# Reshaping a nanobody against a Haloferax Rieske protein

The target is a Rieske 2Fe-2S domain-containing protein from Haloferax, and the sequence used here may be one domain of it.

Target sequence: MSDDSRLHFVDSAADFGEGERRIVSLPHGDVAVIHTDKGYRALSNRCPHQDGPVGEGLVSKSLRLCPGGTGVSDLGVDPDRPVVSCPWHGWQFFLEDGRHVSDPQYRIPTFDVVVRDGDVFVVG

Starting nanobody (VHH) sequence: QVQLVESGGGLVQAGGSLRLSCAASGFSVKSYQMAWYRQAPGKEREWVAAITRRKGAPKYADSVKGRFTISRDNAKNTVYLQMNSLKPEDTAVYYCYVFWRGSYWGQGTQVTVSA

Folding the sequences together gives this model.
């Protein structure tokens, strides 16, 4: 299989502003590409919970536990690890790697995004 | 209702040319990004070309740059793929695609390039 044939055009970067998302069709299913303030993220638009359109859900900030605390847990908002919430049943997944926020056995496939000559592509 | 209908496929010898058409209804081709994909037997569907909304900027996969030209005719609401210097590896079913509140595909048109 040629790796060059795996690039799928999404949009020009000039037309794909922050906070927007696009759905592209790859051989294994639809992929949501989301332009976040931390860059482009791409993940399968199929929630492991009954195939809901997870990539069309609400993007929000996650909570984090601060490692190395000496007592009670340290809890804060982590603006660098946004999540998407499936609109059907509210399951939440990190955009960065597709893992479920509380149950690591669940993961949505994620995809690399390449920007080349001002154009956005997803690698399928 | 959104509909895409491809035509213009056929059998051609290597080095030949074909022009595919994608007639669209239910939306204006100027207002949305339009794309061509192809799927060869036993292979996954791959992106071939796109034309951006409004400006109509053409975009091409590396495997077809310099040989294929995507264009549109807004008056006929039709997108074209001019395929020149065809190779046997271009043999595939070619699909027209738009995302408009959902993914819409045409039925496909077969292109066969003989050695």
């Amino acid at each position: 299989m040629s790796d060059d044939s795996r690039l799928h055009f999404v949009d020009s970067a000039a037309d794909f502003g922050e906070g927007e998302r696009r759905i592209v069709s790859l051989p294994h299913g639809d992929v949501a590409v989301i332009h976040t303030d931390k860059g482009y993220r791409a993940l399968s638009n199929r929630c492991p919970h009954q195939d809901g359109p997870v990539g069309e859900g609400l993007v929000s900030k996650s909570l984090r536990l601060c490692p190395g605390g000496t007592g009670v847990s340290d809890l804060g908002v982590d603006p660098d690890r946004p999540v998407v919430s499936c609109p059907w049943h509210g399951w939440q997944f990190f955009l960065e790697d597709g893992r479920h926020v509380s149950d690591p056995q669940y993961r949505i496939p994620t995809f690399d995004v390449v920007v080349r000559d001002g154009d956005v592509f997803v690698v399928g | 209702q959104v509909q895409l209908v491809e035509s213009g496929g056929g059998l051609v010898q290597a080095g030949g040319s074909l022009r595919l058409s994608c007639a669209a209804s239910g939306f204006s081709v100027k207002s949305y990004q339009m794309a061509w994909y192809r799927q060869a037997p036993g292979k996954e569907r791959e992106w071939v070309a796109a034309i951006t909304r409004r400006k109509g900027a053409p975009k091409y996969a590396d495997s077809v740059k310099g040989r294929f030209t995507i264009s549109r005719d807004n008056a006929k609401n039709t997108v074209y793929l001019q395929m020149n210097s065809l190779k046997p590896e271009d043999t595939a079913v070619y699909y027209c695609y738009v995302f408009w509140r959902g993914s819409y595909w045409g039925q496909g048109t077969q292109v066969t390039v003989s050695a």

The site lies mostly on strands of the target, including L7 to S12, I23 to S25, D30, R116, D119 and F121. It also takes in the loop residues P27 and H28 and helical residues such as S5, D15 and E56. Numbering runs sequentially along each chain rather than following an antibody scheme.

All structures and binding effects described here are computed, not measured. Each step makes replacements in the working design, the best nanobody so far, and is judged against it.

## Step 1: Q33F+Y97Q

Q33, in CDR1, rests against target F9 and hydrogen bonds to the backbone of target V10, while Y97, in CDR3, lies on target S25. Replacing them with phenylalanine and glutamine is predicted to be damaging, so the starting design stays.

The variant cannot be placed reliably on the target, leaving its contacts unknown. Phenylalanine cannot supply the hydrogen bond of Q33, and glutamine lacks the ring of Y97; either loss could matter.

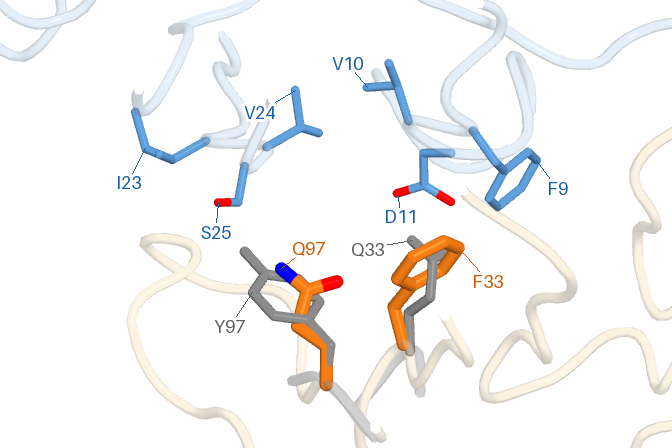
Q33F+Y97Q laid onto the earlier design's pose, with old side chains gray, new ones orange, and target residues including F9, V10 and S25 blue. These views use one predicted model apiece and draw its polar contacts as dashes; a bond that most other predictions lack is treated as absent in the text.

## Step 2: A50I+Y97L

The small A50 of CDR2, which touches target F9, becomes isoleucine, and Y97, on target S25, becomes leucine. The pair is predicted to be damaging and is dropped.

No dependable binding geometry emerges. A branched side chain may crowd target F9, or leucine may be a poor substitute for the flat tyrosine ring.

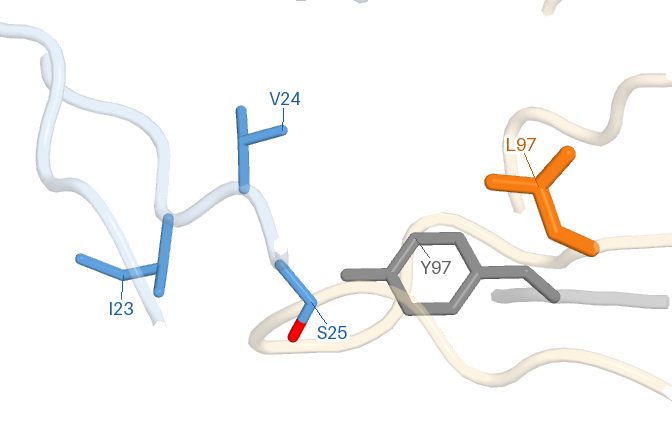
Y97L beside target I23, V24 and S25.

## Step 3: T52S+Y97L

Here Y97L, next to target S25, is combined with serine in place of T52, another CDR2 neighbour of target F9. The predicted effect is damaging, and neither replacement is kept.

How this variant would sit is uncertain. Serine lacks a methyl group that may help cover target F9, though Y97L, shared with step 2, is just as plausible a cause.

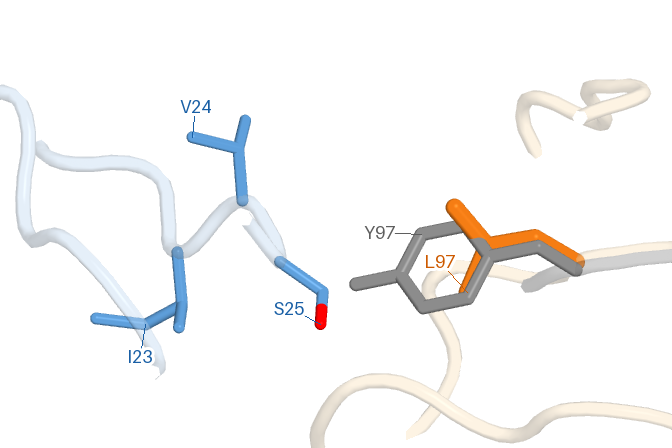
Y97L laid onto the earlier design's pose, near target I23, V24 and S25.

## Step 4: K55R+R101G

Neither K55 in CDR2 nor R101 in CDR3 has a lasting contact with the target. Changing them to arginine and glycine is predicted to be advantageous, and both replacements enter the working design.

The new residues make no lasting contact either, so their contacts do not explain the gain. Glycine might let CDR3 settle differently, but its effect cannot be separated from that of K55R.

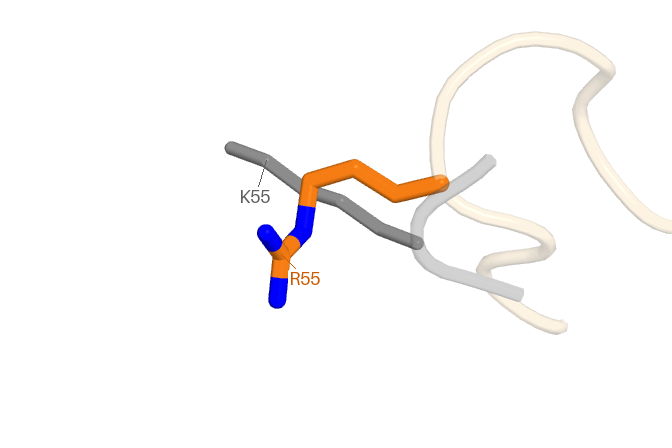
K55R, with no target residue close enough to be drawn.

## Step 5: K59H+S103T

In the working design, K59 of CDR2 lies against target F9 and D119, forming a salt bridge with the latter and a hydrogen bond with target S12. S103 of CDR3 hydrogen bonds to target D30. Histidine and threonine at these positions are predicted to be damaging and are set aside.

The modelled complex is too uncertain to read. Histidine, shorter and mostly neutral, probably gives up the salt bridge, while the extra methyl of threonine could disturb the bond to target D30.

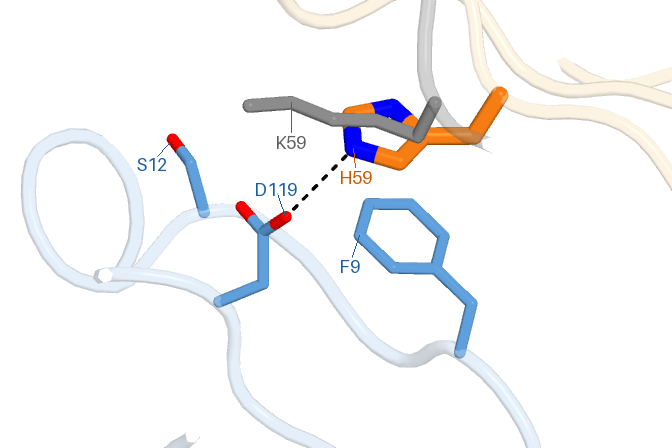
K59H with target F9, S12 and D119.

## Step 6: F99L+S103G

Both replacements fall in CDR3, where F99 leans on target I23 and S103 bonds to target D30. Together they are predicted to be severely damaging, leaving the working design as it is.

No trustworthy placement is found. Leucine is hydrophobic but may not cover target I23 as a ring does, and glycine removes a hydroxyl while possibly loosening the loop.

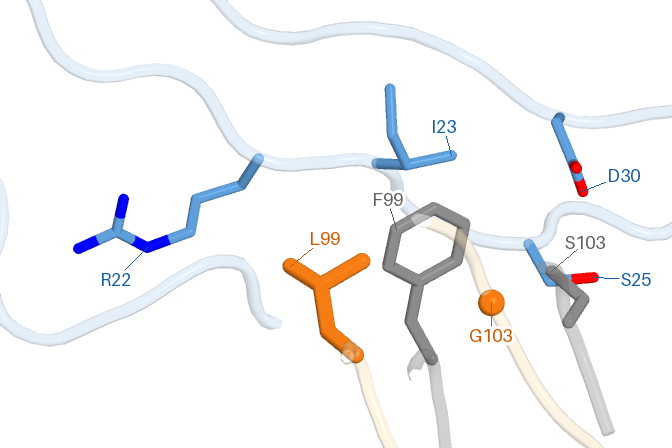
F99L+S103G with target R22, I23, S25 and D30.

## Step 7: A50M+F99M

Methionine replaces both A50, beside target F9, and F99, on target I23. The prediction is strongly damaging, and the variant is discarded.

Its position on the target is unresolved. This large loss and the previous one both involve removing the ring at binder position 99, which suggests that hydrophobicity alone is not enough there. Crowding at position 50 may also contribute.

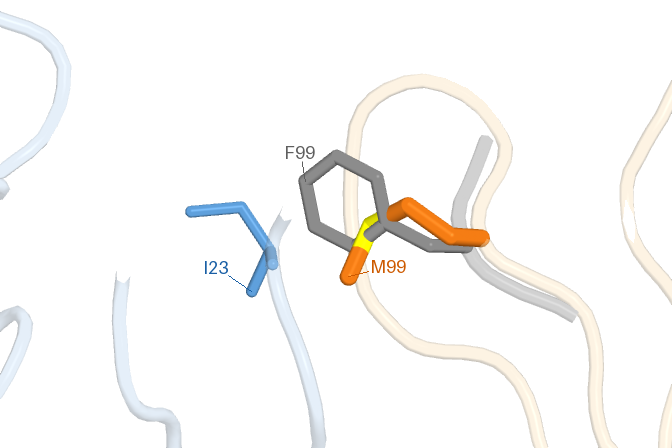
F99M laid onto the earlier design's pose, next to target I23.

## Step 8: R54K+F99Y

R54 of CDR2, which touches target D15 and forms a salt bridge with it, becomes lysine. F99, on target I23, becomes tyrosine. This combination is predicted to be advantageous and is carried forward.

Y99 keeps the contact with target I23 and adds a hydrogen bond to target E56. K54 still touches target D15, though without the salt bridge. A hydroxyl reaching a carboxylate from a preserved ring is the likelier source of the gain, but neither replacement is tested alone.

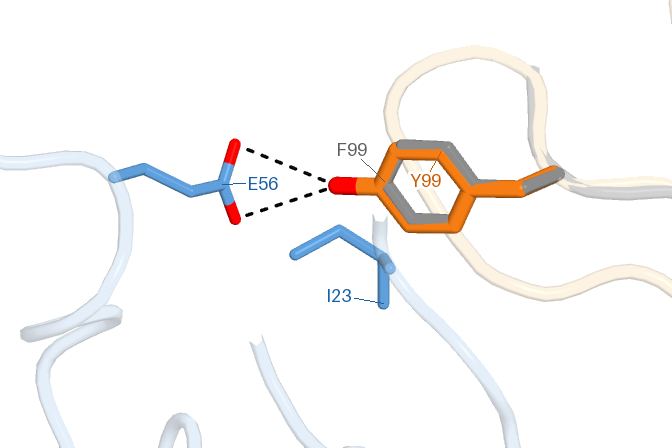
F99Y with target I23 and E56.

## Step 9: T52K+Y99N

Lysine takes the place of T52, against target F9, and asparagine that of Y99, which engages target I23 and E56. The result is predicted to be highly damaging, so T52 and Y99 remain.

The variant's contacts cannot be assigned with confidence. Asparagine is probably too short to do both jobs of the tyrosine, and a long lysine may fit poorly beside target F9.

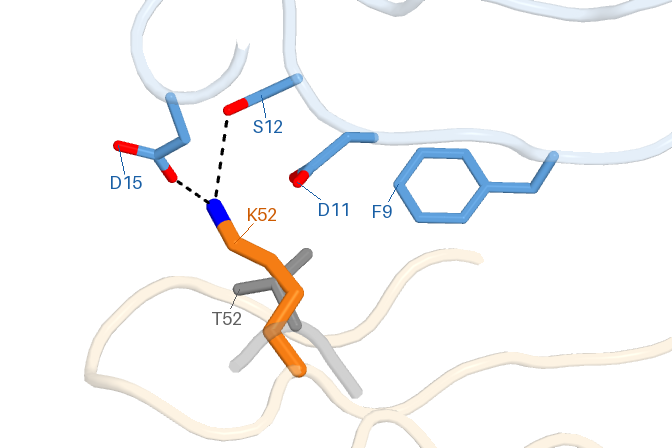
T52K among target F9, D11, S12 and D15.

## Step 10: G56N+W100V

G56 in CDR2 and W100 in CDR3 have no consistent partner on the target. Asparagine and valine in their places are predicted to be advantageous, and the working design takes on both.

N56 and V100 also lack consistent partners, so the gain has no direct explanation in their contacts. Both lie near binder residues that do meet the target, making an effect on loop shape possible.

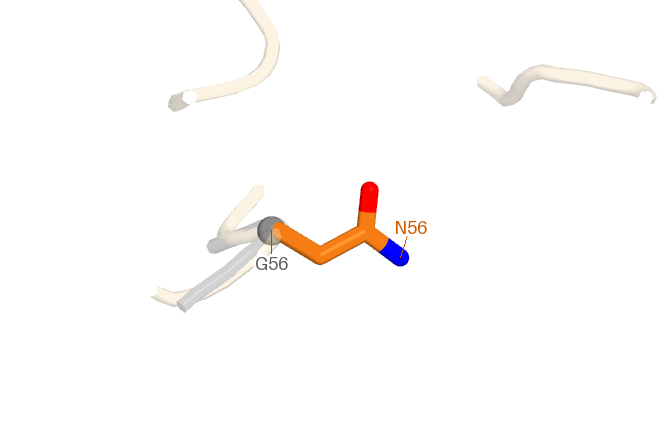
G56N, with no target residue near enough to show.

## Step 11: Y97D+Y99F

Y97, on target S25, becomes aspartate, while Y99, on target I23 and bonded to target E56, returns to phenylalanine. These replacements are predicted to be damaging, and both tyrosines are retained.

D97 only grazes target S25, and F99 holds target I23 but loses the hydrogen bond. Elsewhere, binder R45 meets target P27 and binder S103 bonds to target S25, apparently without making up the difference. Added negative charge may also be unwelcome on this acidic target.

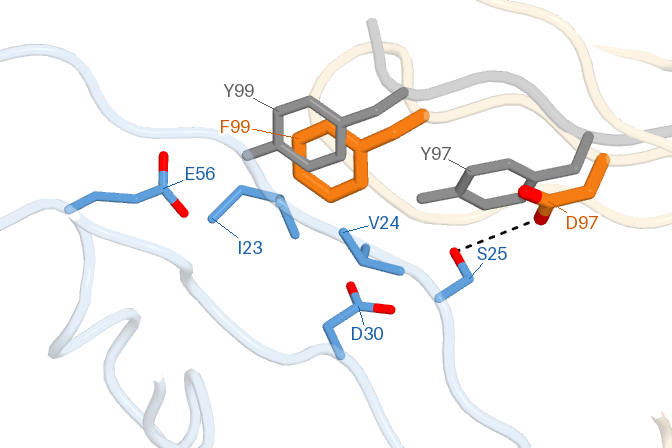
Y97D+Y99F with target I23, V24, S25, D30 and E56.

## Step 12: R55G+Y97F

By now R55 lies against target D15 and forms a salt bridge with it. Glycine removes that side chain, while Y97F removes the hydroxyl from the ring on target S25. The outcome is predicted to be damaging, and the pair is not adopted.

G55 has no stable contact, whereas F97 stays on target S25. Binder Y37 gains a hydrogen bond to that serine's backbone, and binder E46 leaves target S5. The lost salt bridge is a plausible cause, although the hydroxyl may count too.

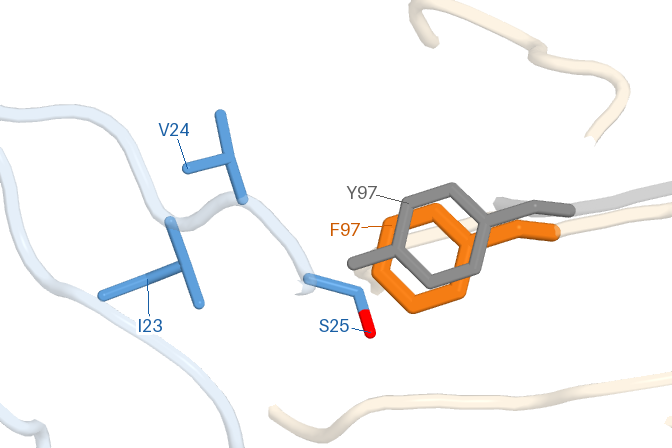
Y97F beside target I23, V24 and S25.

## Step 13: S28T+K30S

S28 and K30 sit in CDR1, and neither engages the target steadily. Threonine and serine here are predicted to be tolerated, with about the same result as the working design, which is kept.

The new residues are equally unengaged, which probably explains why even removing a charge matters little.

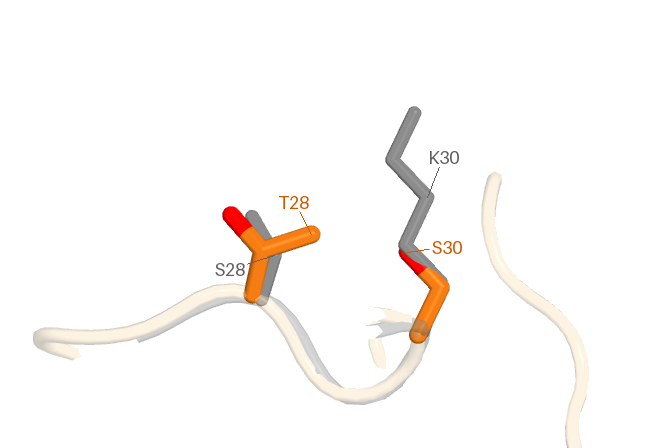
S28T+K30S, with no target residue within drawing range.

## Step 14: S28T+R53K

S28T is now paired with lysine in place of R53 in CDR2; neither original residue has a persistent target contact. The variant is predicted to be tolerated but no better, so it is not carried forward.

T28 and K53 pick up no persistent contacts. Both replacements are conservative and seem to leave the interface undisturbed.

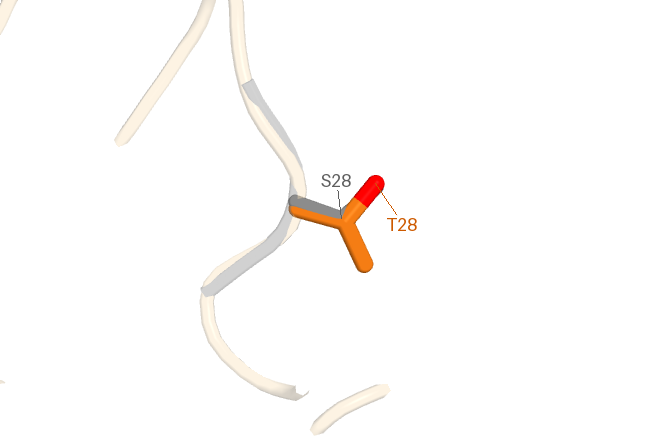
S28T, with no target residue close enough to appear.

## Step 15: S28T+S31N

The CDR1 serines S28 and S31, neither in regular contact with the target, become threonine and asparagine. The change is predicted to be tolerated and essentially neutral, and the working design stands.

Neither new residue finds a partner. Binder R53 comes near the similarly charged target R22, with no evident net cost.

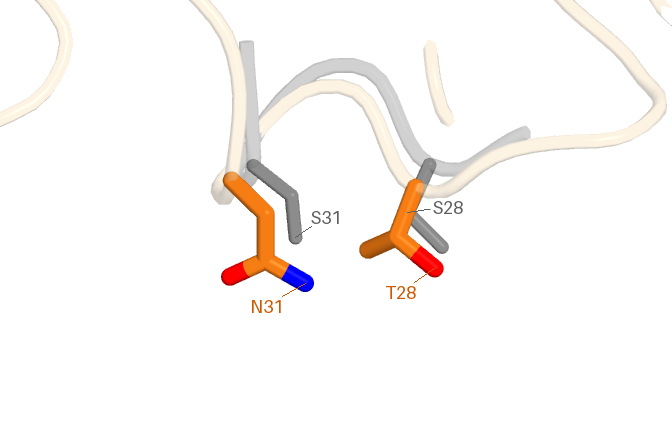
S28T+S31N, with no target residue near enough to include.

## Step 16: R55I+Y97F

Isoleucine replaces R55, the salt-bridge partner of target D15, and phenylalanine replaces Y97 on target S25. This pairing is predicted to be damaging and is left behind.

I55 touches target D15 but cannot pair with its charge, and F97 remains on target S25. Binder Y37 and E46 change as in step 12, binder R53 nears target R22, and binder Y99 presses against target E56. Simply touching target D15 may not be enough, though Y97F could also account for the loss.

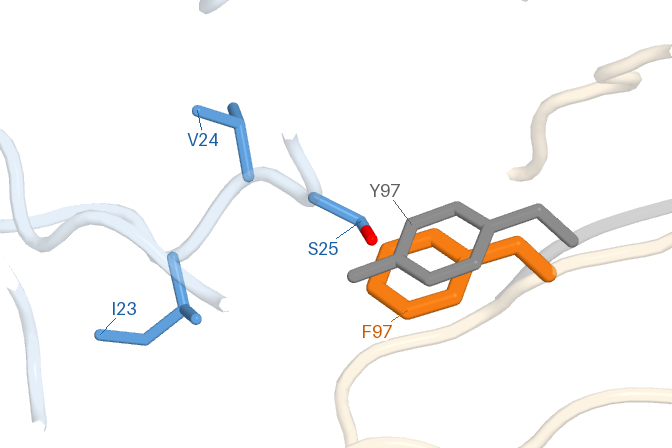
Y97F with target I23, V24 and S25.

## Step 17: R55Y+Y97Q

R55, paired with target D15, becomes tyrosine, and Y97, over target S25, becomes glutamine. A damaging effect is predicted, so the working design is unchanged.

Y55 rests on target D15 without a salt bridge. Q97 touches and hydrogen bonds to target S25, which also gains bonds from binder S103 and, at its backbone, from binder Y37. These polar contacts evidently do not offset losing the charge, the ring, or both.

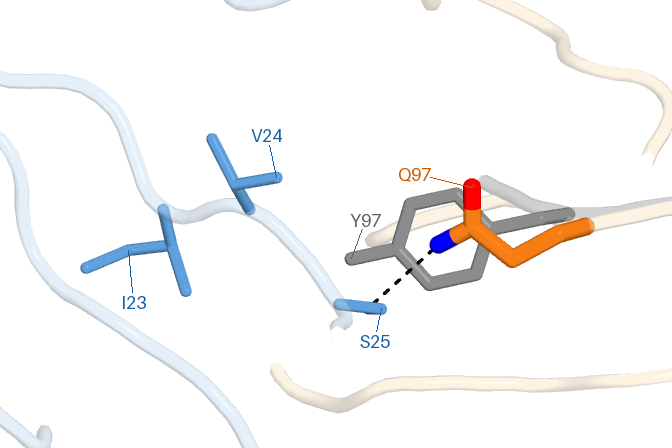
Y97Q near target I23, V24 and S25.

## Step 18: T52R+K59R

T52 and K59 both adjoin target F9, and K59 also forms a salt bridge with target D119. Arginine at both positions is predicted to be damaging, and neither is kept.

R59 preserves the lysine's contacts, while R52 touches target F9 and S12 and forms salt bridges with target D11 and D15. Binder R55, however, no longer lies against target D15. The contacts do not readily explain the loss; the arginines may compete for that aspartate or be too bulky around target F9.

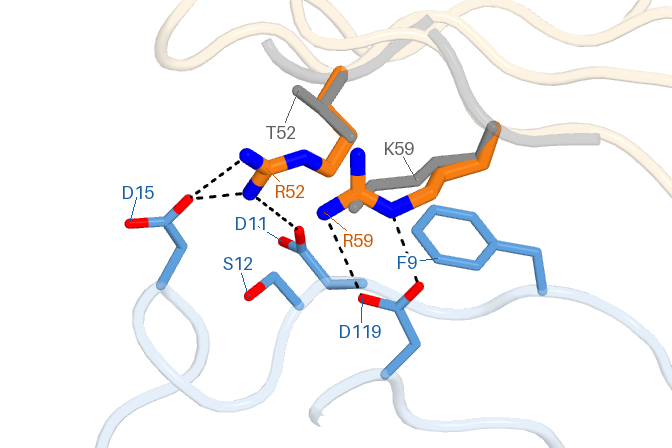
T52R+K59R with target F9, D11, S12, D15 and D119.

## Step 19: K54N+K59L

K54, touching target D15, becomes asparagine, and K59, against target F9 and paired with target D119, becomes leucine. The replacements are predicted to be severely damaging, and both lysines stay.

No reliable arrangement of the complex results. Removing two positive charges that face aspartates is a likely reason, and leucine cannot form the salt bridge to target D119.

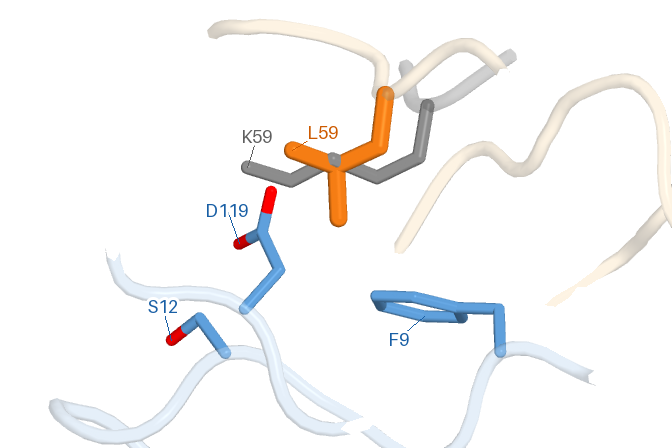
K59L with target F9, S12 and D119.

## The resulting design: R54K+K55R+G56N+F99Y+W100V+R101G

The best design overall is the one reached in step 10, which also carries the replacements from steps 4 and 8. It is predicted to be far better than the starting nanobody, and its interface is modelled with moderate confidence.

Final nanobody sequence: QVQLVESGGGLVQAGGSLRLSCAASGFSVKSYQMAWYRQAPGKEREWVAAITRKRNAPKYADSVKGRFTISRDNAKNTVYLQMNSLKPEDTAVYYCYVYVGGSYWGQGTQVTVSA

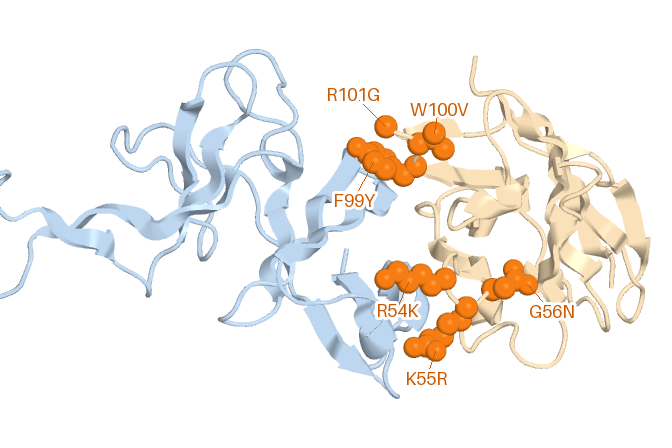
The whole final complex, with the target pale blue, the binder pale orange, and side chains that differ from the start as orange spheres.

## What this target wants from a binder

The modelled interface centres on target F9, surrounded by binder Q33, W47, A50, T52 and K59. The predictions favor keeping glutamine at 33, a small alanine at 50, threonine at 52 and lysine at 59, where it pairs with target D119. Nearby, they favor positive side chains at binder positions 54 and 55, facing target D15. Because replacements always come in pairs, each of these preferences is an inference.

In CDR3, the predictions favor tyrosine at 97 over target S25, tyrosine at 99 spanning target I23 and E56, and serine at 103 bonding to target D30. The framework also contributes contacts that no replacement tests: binder E44 with target P27 and H28, binder E46 with target S5, binder W47 with target F121, binder D62 with target R116, and binder W105 with target S25.

The changes most worth avoiding, going by the largest predicted losses, are removing the ring at binder position 99 and removing the charges at 54 and 59 together. Added bulk around target F9 is also disfavored, even when it brings new salt bridges. Binder positions 28, 30, 31 and 53 appear to accept the modest changes tried. Other loop positions without direct contacts still deserve attention, since K55R+R101G and G56N+W100V both improve predicted binding from such positions.